# Shaping an antibody Fv to an acidic site on a barrel domain

A glutamate at the end of a helix marks this site on the stress-response A/B barrel domain-containing protein of Pseudohaliea rubra. A proline-glycine loop follows it, and more acidic side chains lie nearby. The binder is an antibody Fv. All structures and binding effects described here come from computation, not from experiment.

Target sequence: MALLLARVRALADEVPGVVSIKAGDNITDRAQGYSHGIIVTLADREALRTYLEHPEHVALGSLLRVHCDVLALDFVDAGS

Starting Fv: VH: EVQLVESGGGLVQPKGSLKLSCAASGFTFSDHSMNWVRQAPGKGLEWVARILIELLNYATYYADSVKDRFTISRDDSQSMLYLQMNNLKTEDTAMYYCVRLISKREIDSYGNFFLYWGQGTLVTVSA VL: DIQMTQSTSSLSASLGDRVTISCRASQDISNYLNWYQQKPDGTVKVLIYYASHLKSGVPSRFSGSGSGTDYSLTISNLEQEDIATYFCQQVKNLPPTFGGGTKLEIK

A model of the two together, with the target as the first chain:
Amino acid sequence: MALLLARVRALADEVPGVVSIKAGDNITDRAQGYSHGIIVTLADREALRTYLEHPEHVALGSLLRVHCDVLALDFVDAGS
Amino acid sequence: EVQLVESGGGLVQPKGSLKLSCAASGFTFSDHSMNWVRQAPGKGLEWVARILIELLNYATYYADSVKDRFTISRDDSQSMLYLQMNNLKTEDTAMYYCVRLISKREIDSYGNFFLYWGQGTLVTVSA
Amino acid sequence: DIQMTQSTSSLSASLGDRVTISCRASQDISNYLNWYQQKPDGTVKVLIYYASHLKSGVPSRFSGSGSGTDYSLTISNLEQEDIATYFCQQVKNLPPTFGGGTKLEIK
């Protein structure tokens, strides 16, 4: 699992418009059983499309869904 | 000081083979995706190939014009980038540049460009 | 693949002039466009990224503009050192493709 998270973080340099990727272990009991978190911050809506469609993202996403139950939420920060 | 030094260019006949090398120094080579860009005499720049880092399984990407003929590879322990060129054509005649992409640690989130360029090595494919 | 077109291959101007170089993409590239300068000795450096962001250390007489498919590089107050060929490059999609270049000469 640590290797998969490191690979996700490495996408930041390959995908234009990625502001940051943070990933790690859950450290509290508030996550309703989810054990890990990934936060991808993107510069704009077009960067999101580029990220989701990037071949390295597609490859890693497929690998993650084989090993994990994934919950994804995409949203625009209301305060920015 | 970042340095990228290409070598291995020369004169080769059509359908021949040539292997280019790029010696990297002044940065942690294994942390960066590496690229080849070429420029035919009197012509524009053309991206040729990219190889990603070990964490991304050394994934490779090629321009259609060179796919299945060229192989990009790297040796992280020696900080070396390679381009194996097979079945060469006269259209492959160009100056070949070793280039490094900028990383997010070096620029803001919008930056994605070739920051460092070598001096180039000339490949001439002629009968 | 996204094709990049610089319709002007060569441009001649006088010292002190304002020069604009155009670049068109075959589809929307959402400002993921770079401008590079190649000096006559062959050395290449980036001037502008994300259509309008000036790379640190680049003189402010360089600026970039545009959106969607149409982009421009503007050089105000042209200087002798600006003799070069200028390339646009899209980085929205792989493969990252370059325009054909615009060679700038000073009269």
């Amino acid at each position: 699992m640590a290797l998969l998270l490191a690979r996700v973080r490495a996408l930041a340099d390959e995908v234009p418009g990625v502001v940051s990727i943070k990933a790690g272990d859950n450290i509290t009991d508030r996550a309703q059983g989810y054990s890990h978190g990934i936060i991808v911050t993107l510069a704009d809506r077009e960067a999101l499309r580029t990220y989701l469609e990037h071949p390295e993202h597609v490859a890693l996403g497929s690998l993650l869904r084989v090993h994990c139950d994934v919950l994804a939420l995409d949203f625009v920060d209301a305060g920015s | 000081e970042v340095q990228l030094v290409e070598s291995g260019g020369g004169l080769v006949q059509p359908k021949g083979s040539l292997k280019l090398s790029c010696a990297a120094s002044g940065f942690t080579f294994s942390d960066h995706s590496m690229n080849w860009v070429r420029q035919a005499p009197g012509k524009g720049l053309e991206w040729v190939a990219r190889i990603l880092i070990e964490l991304l399984n050394y994934a490779t990407y090629y321009a259609d014009s060179v796919k299945d003929r060229f192989t990009i590879s790297r040796d992280d322990s020696q900080s070396m980038l390679y381009l194996q060129m097979n079945n060469l054509k006269t259209e492959d005649t160009a100056m070949y540049y070793c280039v490094r992409l900028i990383s997010k640690r070096e620029i803001d989130s919008y930056g994605n460009f070739f920051l460092y360029w070598g001096q180039g090595t000339l490949v001439t494919v002629s009968a | 693949d996204i094709q990049m077109t610089q319709s002007t291959s060569s441009l001649s101007a006088s010292l002190g002039d304002r020069v604009t170089i155009s670049c068109r993409a075959s589809q929307d590239i959402s400002n993921y466009l770079n401008w590079y300068q190649q000096k006559p000795d062959g050395t290449v450096k980036v001037l502008i990224y994300y259509a309008s962001h000036l790379k640190s250390g680049v003189p402010s007489r360089f600026s970039g503009s545009g959106s969607g498919t149409d982009y421009s590089l503007t050089i105000s107050n042209l200087e002798q050192e600006d003799i070069a060929t200028y390339f646009c490059q899209q980085v929205k999609n792989l493969p990252p493709t370059f325009g054909g270049g615009t060679k700038l000469e000073i009269k």

Antibody residues are labelled VH or VL and numbered sequentially along each chain, without an antibody numbering scheme. Unlabelled residues belong to the target.

The glutamate, Glu14, starts with a salt bridge to VH Arg50 and a hydrogen bond to VH Ser33. CDR-H2 lies against the helix carrying Ala6, Arg7 and Ala10, CDR-H3 follows the stretch from Ala12 to Val19, and VL meets Pro16, Asp44 and Glu46. Each design is made from, and compared with, the best so far, called the reference.

## Around Asp13 and Pro16

The first design mutates VH Ala59 to Ser and VH Ser103 to Arg, at positions that only graze Glu56 and Asp13, respectively. Predicted binding is stronger, and this becomes the reference. The serine hydrogen-bonds to Glu56, while the arginine lies against Asp13 in a salt bridge. Each gives a carboxylate a partner, so either could contribute.

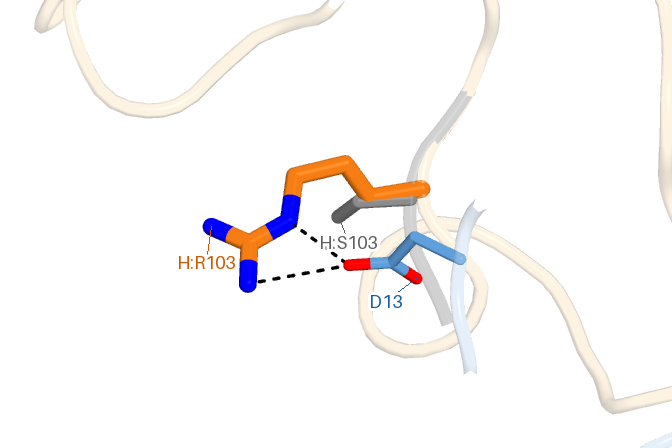
VH Ser103 to Arg beside Asp13, with the old side chain in gray, the new in orange and target residues in blue. Here and below, any dashes link polar atoms that lie close in one sampled model; the text goes by what most predictions agree on, which may be fewer bonds.

Next come VH Ile53 to Ala, VH Arg103 to Gly and VH Ser109 to Arg. The isoleucine brushes Ala10, the arginine pairs with Asp13, and the serine touches Val19 and bonds to Gly17 through its backbone. Predicted affinity is lower, so the reference stands. VH Arg109 still reaches Val19, but the Gly17 bond and Asp13 salt bridge are gone, plausibly explaining the decline.

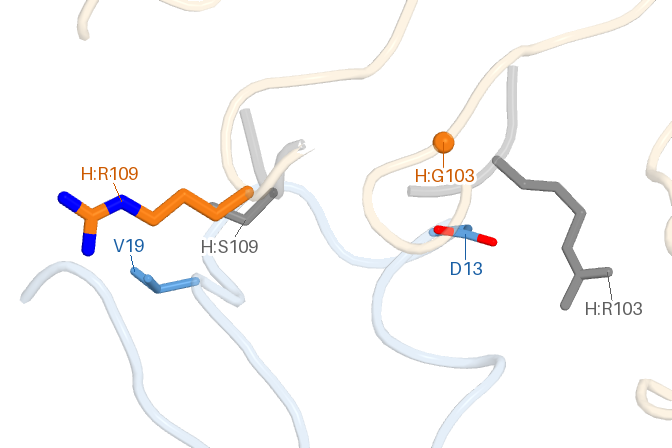
VH Ser109 to Arg and VH Arg103 to Gly, with Asp13 and Val19, the old binder overlaid on the new pose.

In CDR-L1, VL Asn31 to Phe changes a residue with no lasting contact, and VL Tyr32 to Pro removes a ring from Pro16 and Gly17. The pair is expected to enhance affinity and is kept. The phenylalanine rests on Asp44 and the proline on Pro16. VH Tyr110 now contacts Gly17 and Val19, with a backbone hydrogen bond to Gly17, suggesting that the smaller proline makes room for CDR-H3.

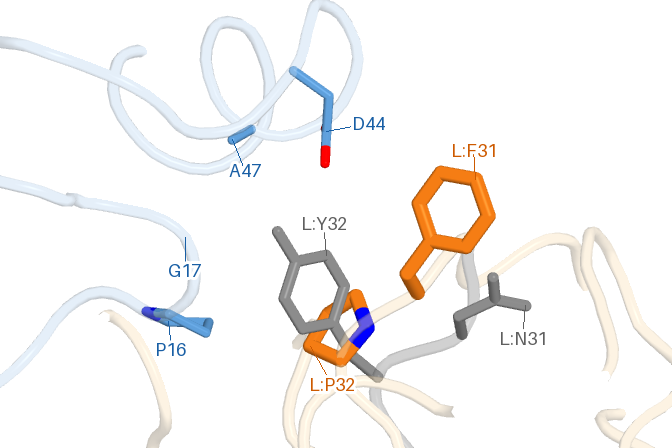
VL Tyr32 to Pro and VL Asn31 to Phe, with Pro16, Gly17, Asp44 and Ala47.

Another design combines VH Leu101 to Lys, VH Ile102 to Glu and VH Lys104 to Leu. The first two residues barely reach Asp13, whereas the lysine touches Ala12 and Val18 and bonds to the Ala12 and Asp13 backbone. It scores below the reference and is dropped. VH Lys101 gains a salt bridge to Glu14, but VH Arg103 loses its own, and VH Leu104 trades Ala12 for Val19 and Ser20. The added acid near Asp13 may also be unfavorable.

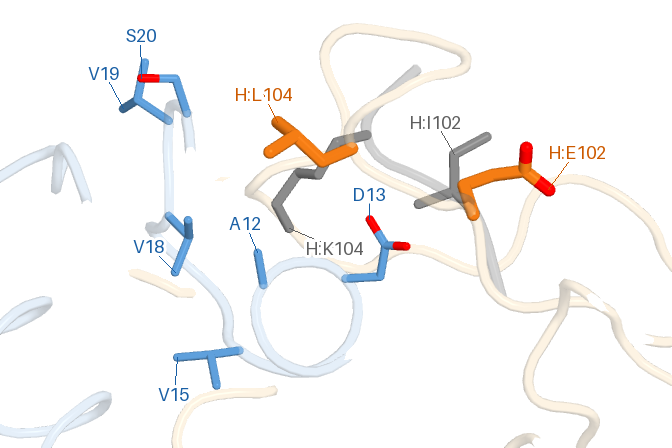
VH Lys104 to Leu and VH Ile102 to Glu, with Ala12, Asp13 and Val18 to Ser20.

## CDR-H2 and the Pro16 loop

VH Leu56 to Trp alters a contact with Arg7 and Ala10, and VH Tyr110 to Thr alters one with Gly17, Val19 and Ala43. Predicted binding is far weaker, and both are discarded. No reliable pose emerges, so contacts cannot tell whether added bulk or lost packing is responsible.

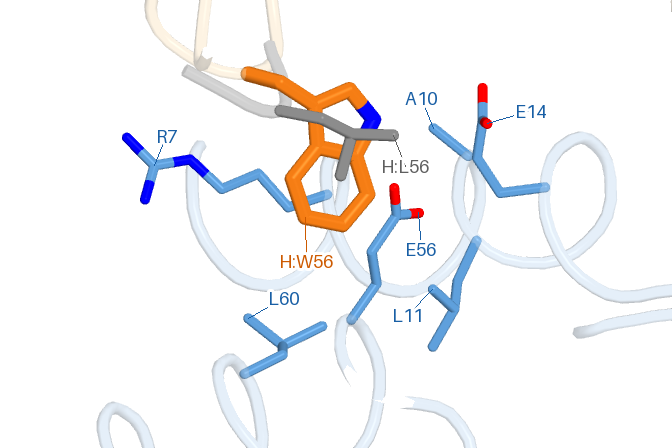
VH Leu56 to Trp, with Arg7, Ala10, Leu11, Glu14 and Glu56.

The mutations VH Leu52 to Ser and VH Asn112 to Ser follow. The leucine lies across Glu14 and Glu56, and the asparagine touches Pro16 and bonds to the Glu14 backbone. Predicted affinity falls sharply, leaving the reference in place. VH Ser52 hardly reaches Glu56, and VH Ser112 retains only Pro16. Both seem too short to preserve the contacts around Glu14.

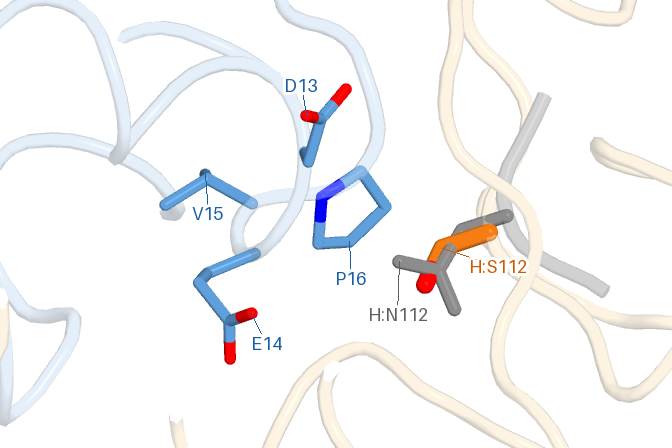
VH Asn112 to Ser, with Asp13 through Pro16.

VH Arg103 to Ser and VL Pro32 to Tyr restore starting residues in place of the Asp13 salt bridge and the proline on Pro16. Predicted binding is reduced, and neither is retained. The tyrosine reclaims Gly17, VH Tyr110 loses it, and VL Phe31 leaves Asp44. This supports competition between the tyrosines, although the missing salt bridge may matter too.

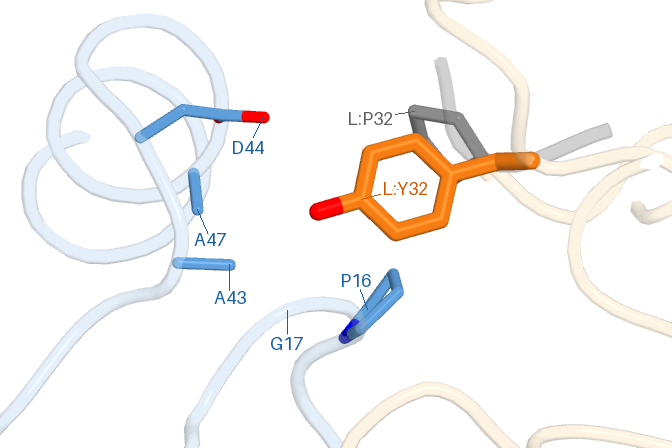
VL Pro32 to Tyr, with Pro16, Gly17, Ala43, Asp44 and Ala47.

## CDR-L3 and the margins of the site

VH Leu101 to Asn and VL Leu94 to Phe replace leucines that skim the target, the first at Asp13 and Glu14, the second at His54 and Pro55. The design scores above the reference and replaces it. The asparagine makes no stable contact, but the phenylalanine settles on Pro55. Aromatic rings pack well against proline, making this the likelier contributor.

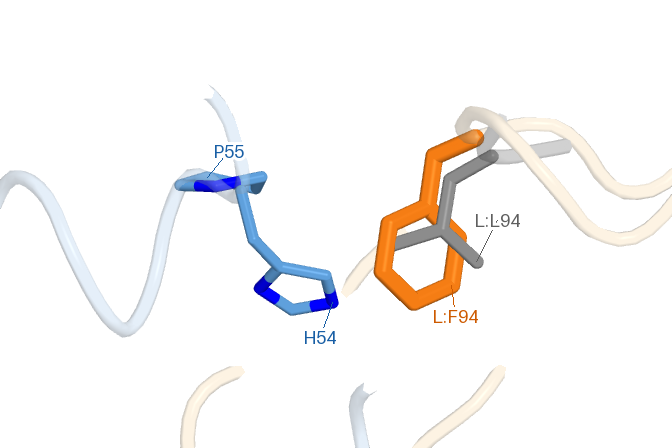
VL Leu94 to Phe, with His54 and Pro55.

The next design carries VH Ile102 to Val, VH Arg105 to Lys and VL Lys92 to Arg. The isoleucine grazes Asp13, the arginine has no steady partner, and the lysine hydrogen-bonds to Thr50. Predicted binding is improved, and all three are carried forward. The VH positions remain peripheral. VL Arg92 keeps the hydrogen bond, packs against Thr50 and forms a salt bridge with Glu53, which may outweigh its closeness to the positive Arg49.

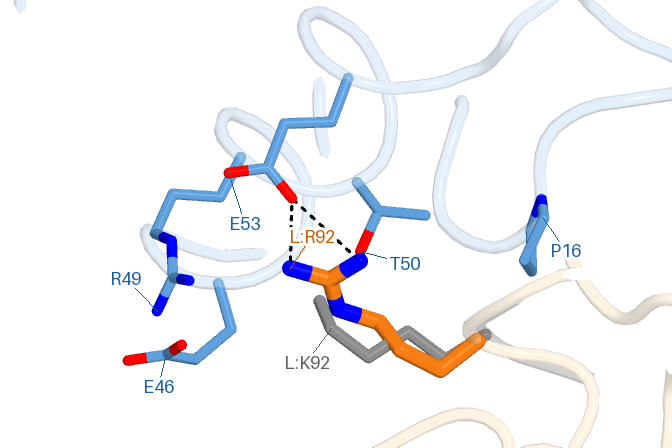
VL Lys92 to Arg, with Glu46, Arg49, Thr50 and Glu53.

VH Asp108 to Arg and VL Ala51 to Thr change residues that make no persistent target contact. Predicted binding is essentially unchanged, and the reference stays. Neither replacement engages the target, so positive charge without a partner appears to offer little, even at an acidic site.

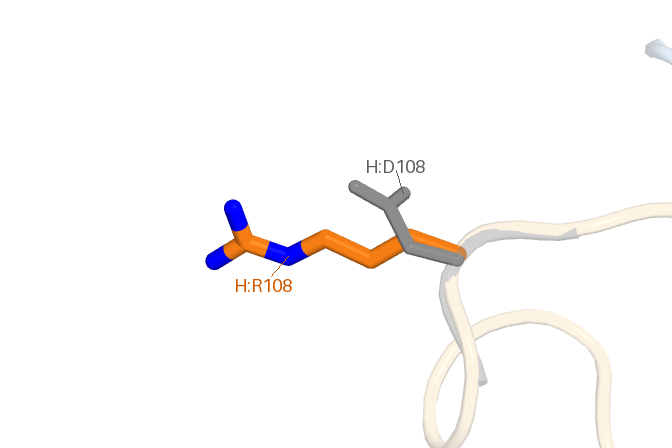
VH Asp108 to Arg, with no target residue near enough to draw.

## The helical face under CDR-H2

VH Leu55 to Ser is paired with VH Arg103 to Gln. The leucine covers Ala6 and Arg7 and makes a backbone hydrogen bond to Arg7, while the arginine bridges to Asp13. The pair is expected to reduce affinity greatly and is set aside. The serine scarcely meets the helix, and VH Asn57 loses its bond to Arg7. The glutamine touches Asp13 without a charge. Both packing and charge pairing probably suffer.

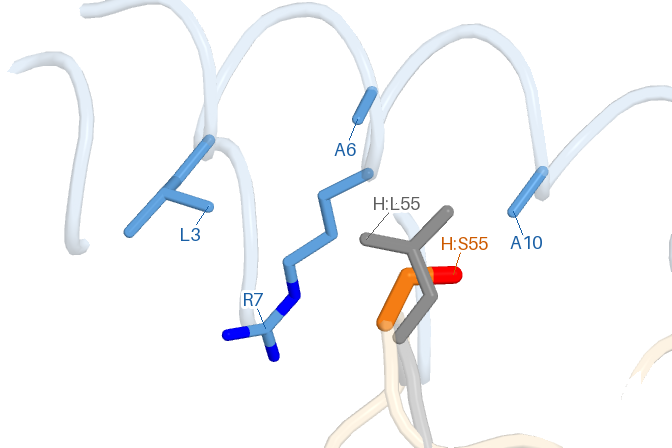
VH Leu55 to Ser, with Leu3, Ala6, Arg7 and Ala10.

VH Leu52 to Arg puts a charge where leucine packs on Glu14 and Glu56, while VH Arg103 to Ser removes the partner of Asp13. This design scores far below the reference and is dropped. Its pose is too uncertain for contacts to explain the result.

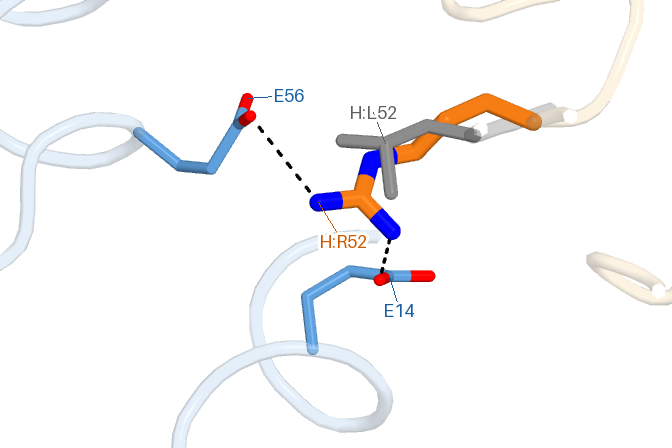
VH Leu52 to Arg, with Glu14 and Glu56.

A related design changes the same contacts with VH Leu52 to Arg and VH Arg103 to Ile. Predicted affinity is much lower, and the reference holds. The arginine forms salt bridges with Glu14 and Glu56, yet VH Ser59 loses its bond to Glu56 and VH Tyr61 its packing on Pro55 and Glu56. The isoleucine merely packs on Asp13. The new bridges apparently cannot repay what is lost around them.

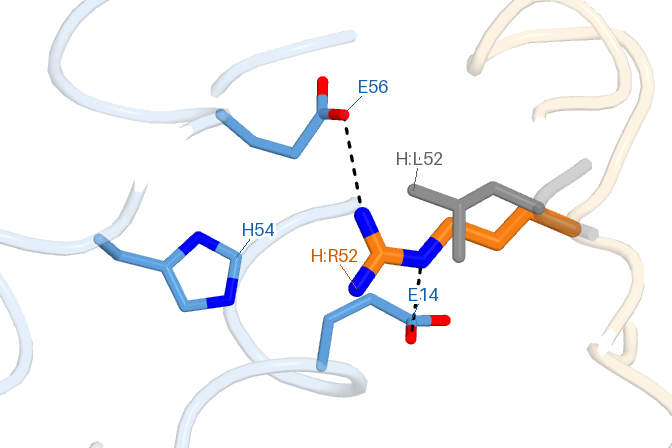
VH Leu52 to Arg, with Glu14, His54 and Glu56.

## The Gly17 loop and the Arg7 helix

VH Tyr110 to Pro replaces a residue that bonds to the Gly17 backbone and covers Gly17 to Val19 and Ala43. Alongside it, VL Arg92 to Lys changes the partner of Thr50 and Glu53. Predicted binding is about the same, so the reference remains. Proline lacks a backbone NH and loses the hydrogen bond, but still touches Gly17 and Ala43. The lysine keeps Thr50 and pairs with Glu46. Both positions seem to allow alternatives, though opposing effects could cancel.

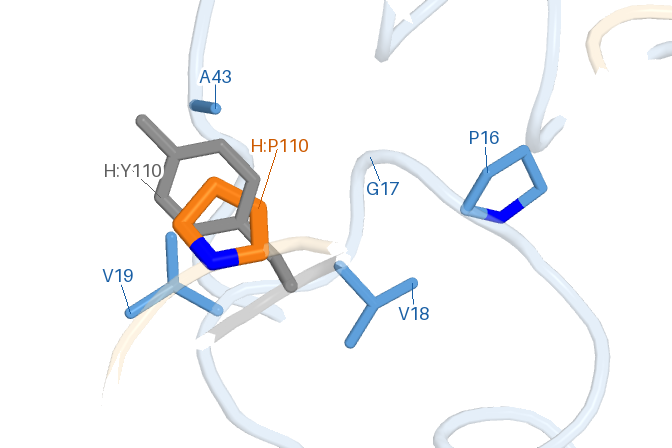
VH Tyr110 to Pro, with Pro16 through Val19 and Ala43.

VH Leu52 to Val, VH Asn57 to Asp and VL Pro32 to Asn alter, respectively, packing on Glu14 and Glu56, a hydrogen bond to Arg7, and packing on Pro16. Predicted binding is much weaker, and none is kept. The aspartate gains a salt bridge to Arg7, but the pose shifts, the valine misses Glu56 and the asparagine leaves Pro16. Lost packing plausibly outweighs the new charge pair.

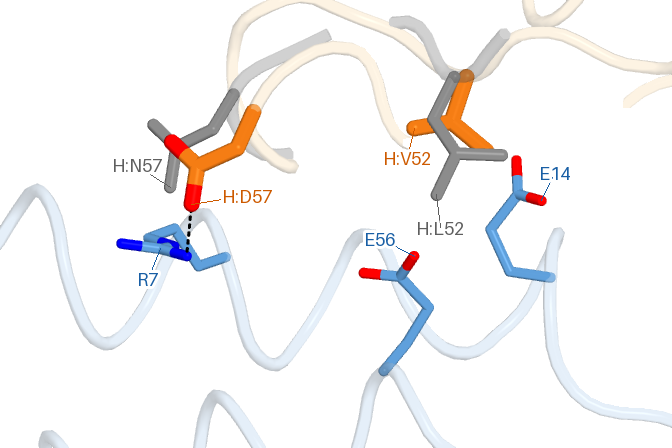
VH Leu52 to Val and VH Asn57 to Asp, with Arg7, Glu14 and Glu56.

VH Leu56 to Ile reshapes the contact with Arg7 and Ala10, while VH Tyr110 to Ser removes the ring spanning Gly17 to Val19 and Ala43. A large drop in affinity is predicted, and the reference is retained. The isoleucine exchanges Arg7 for Glu56. The serine keeps the Gly17 backbone bond but loses Val18 and Ala43. Given the proline result, reaching Ala43 may matter more than that bond, although the isoleucine could equally be responsible.

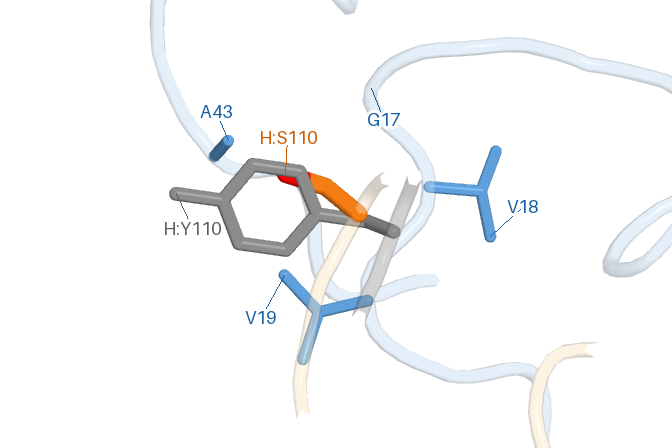
VH Tyr110 to Ser, with Gly17, Val18, Val19 and Ala43.

VH Ser33 to Lys lengthens a hydrogen-bond partner of Glu14, and VH Tyr110 to Leu changes the residue lying on the Gly17 loop and Ala43. The design scores well below the reference and is dropped. The lysine forms a salt bridge with Glu14, but the pose moves and the leucine has no lasting contact. Crowding beside Glu14 or poor fit at the loop could each explain this.

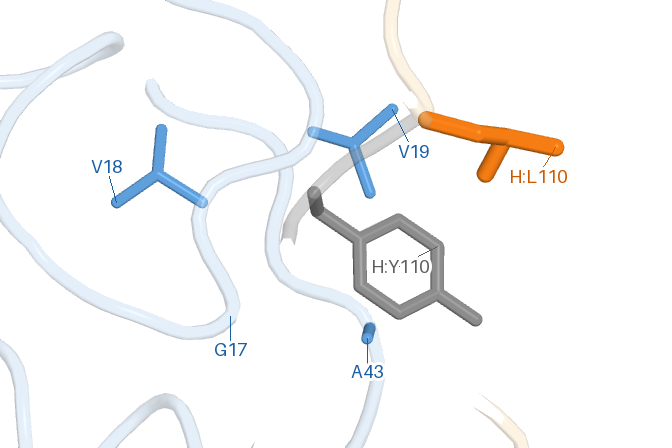
VH Tyr110 to Leu, with Gly17, Val18, Val19 and Ala43.

VH Leu55 to Trp and VL Arg92 to Tyr put aromatic rings in place of the contacts with Ala6 and Arg7 and with Thr50 and Glu53. Predicted affinity is lower, so neither is adopted. The tryptophan lies on Leu3 and Ala6, and both it and VH Asn57 lose their bonds to Arg7. The tyrosine hydrogen-bonds to Arg49 and Glu53 but cannot form a salt bridge. Either loss could contribute.

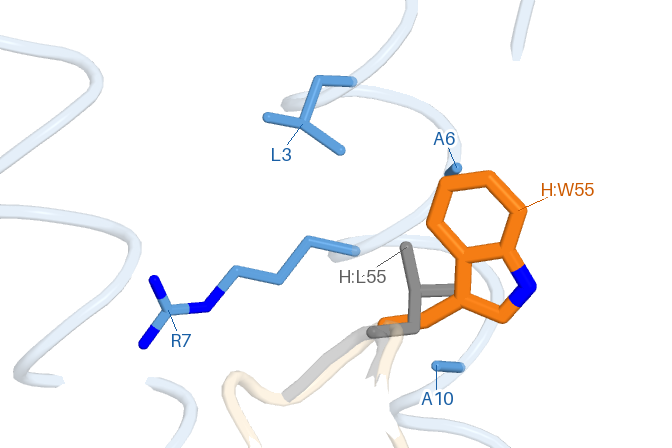
VH Leu55 to Trp, with Leu3, Ala6, Arg7 and Ala10.

## The complete interface

The best design overall is the reference established when VL Arg92 was introduced. It carries VH Ser59, Asn101, Val102, Arg103 and Lys105, with VL Phe31, Pro32, Arg92 and Phe94. Its predicted binding is far stronger than that of the starting Fv, and its interface is modelled with confidence.

Final Fv: VH: EVQLVESGGGLVQPKGSLKLSCAASGFTFSDHSMNWVRQAPGKGLEWVARILIELLNYSTYYADSVKDRFTISRDDSQSMLYLQMNNLKTEDTAMYYCVRNVRKKEIDSYGNFFLYWGQGTLVTVSA VL: DIQMTQSTSSLSASLGDRVTISCRASQDISFPLNWYQQKPDGTVKVLIYYASHLKSGVPSRFSGSGSGTDYSLTISNLEQEDIATYFCQQVRNFPPTFGGGTKLEIK

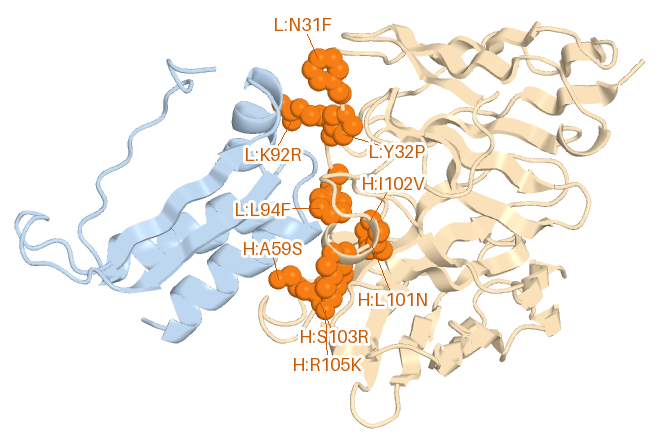
The final complex, with the target in pale blue, the binder in pale orange and side chains that differ from the start as orange spheres.

Because mutations come in groups, preferences at single positions remain inferences. The predictions favor leucines at VH 52, 55 and 56, covering Glu14, Glu56 and the Arg7 helix. They favor polar partners that reach the acids without disturbing this packing: VH Ser33 and VH Arg50 for Glu14, VH Arg103 for Asp13, VH Ser59 and VH Tyr61 for Glu56, and a basic residue at VL 92 near Thr50. VH Lys104 and VH Asn112 supply hydrogen bonds to the target backbone.

Around Pro16, they favor a compact proline at VL 32, leaving room for tyrosine, or perhaps proline, at VH 110 to span Gly17 and Ala43. Phenylalanines at VL 31 and VL 94 extend the packing to Asp44 and Pro55. The predictions disfavor designs that shrink or enlarge the CDR-H2 leucines, remove the charge facing Asp13, or gain a salt bridge at the expense of the surrounding fit.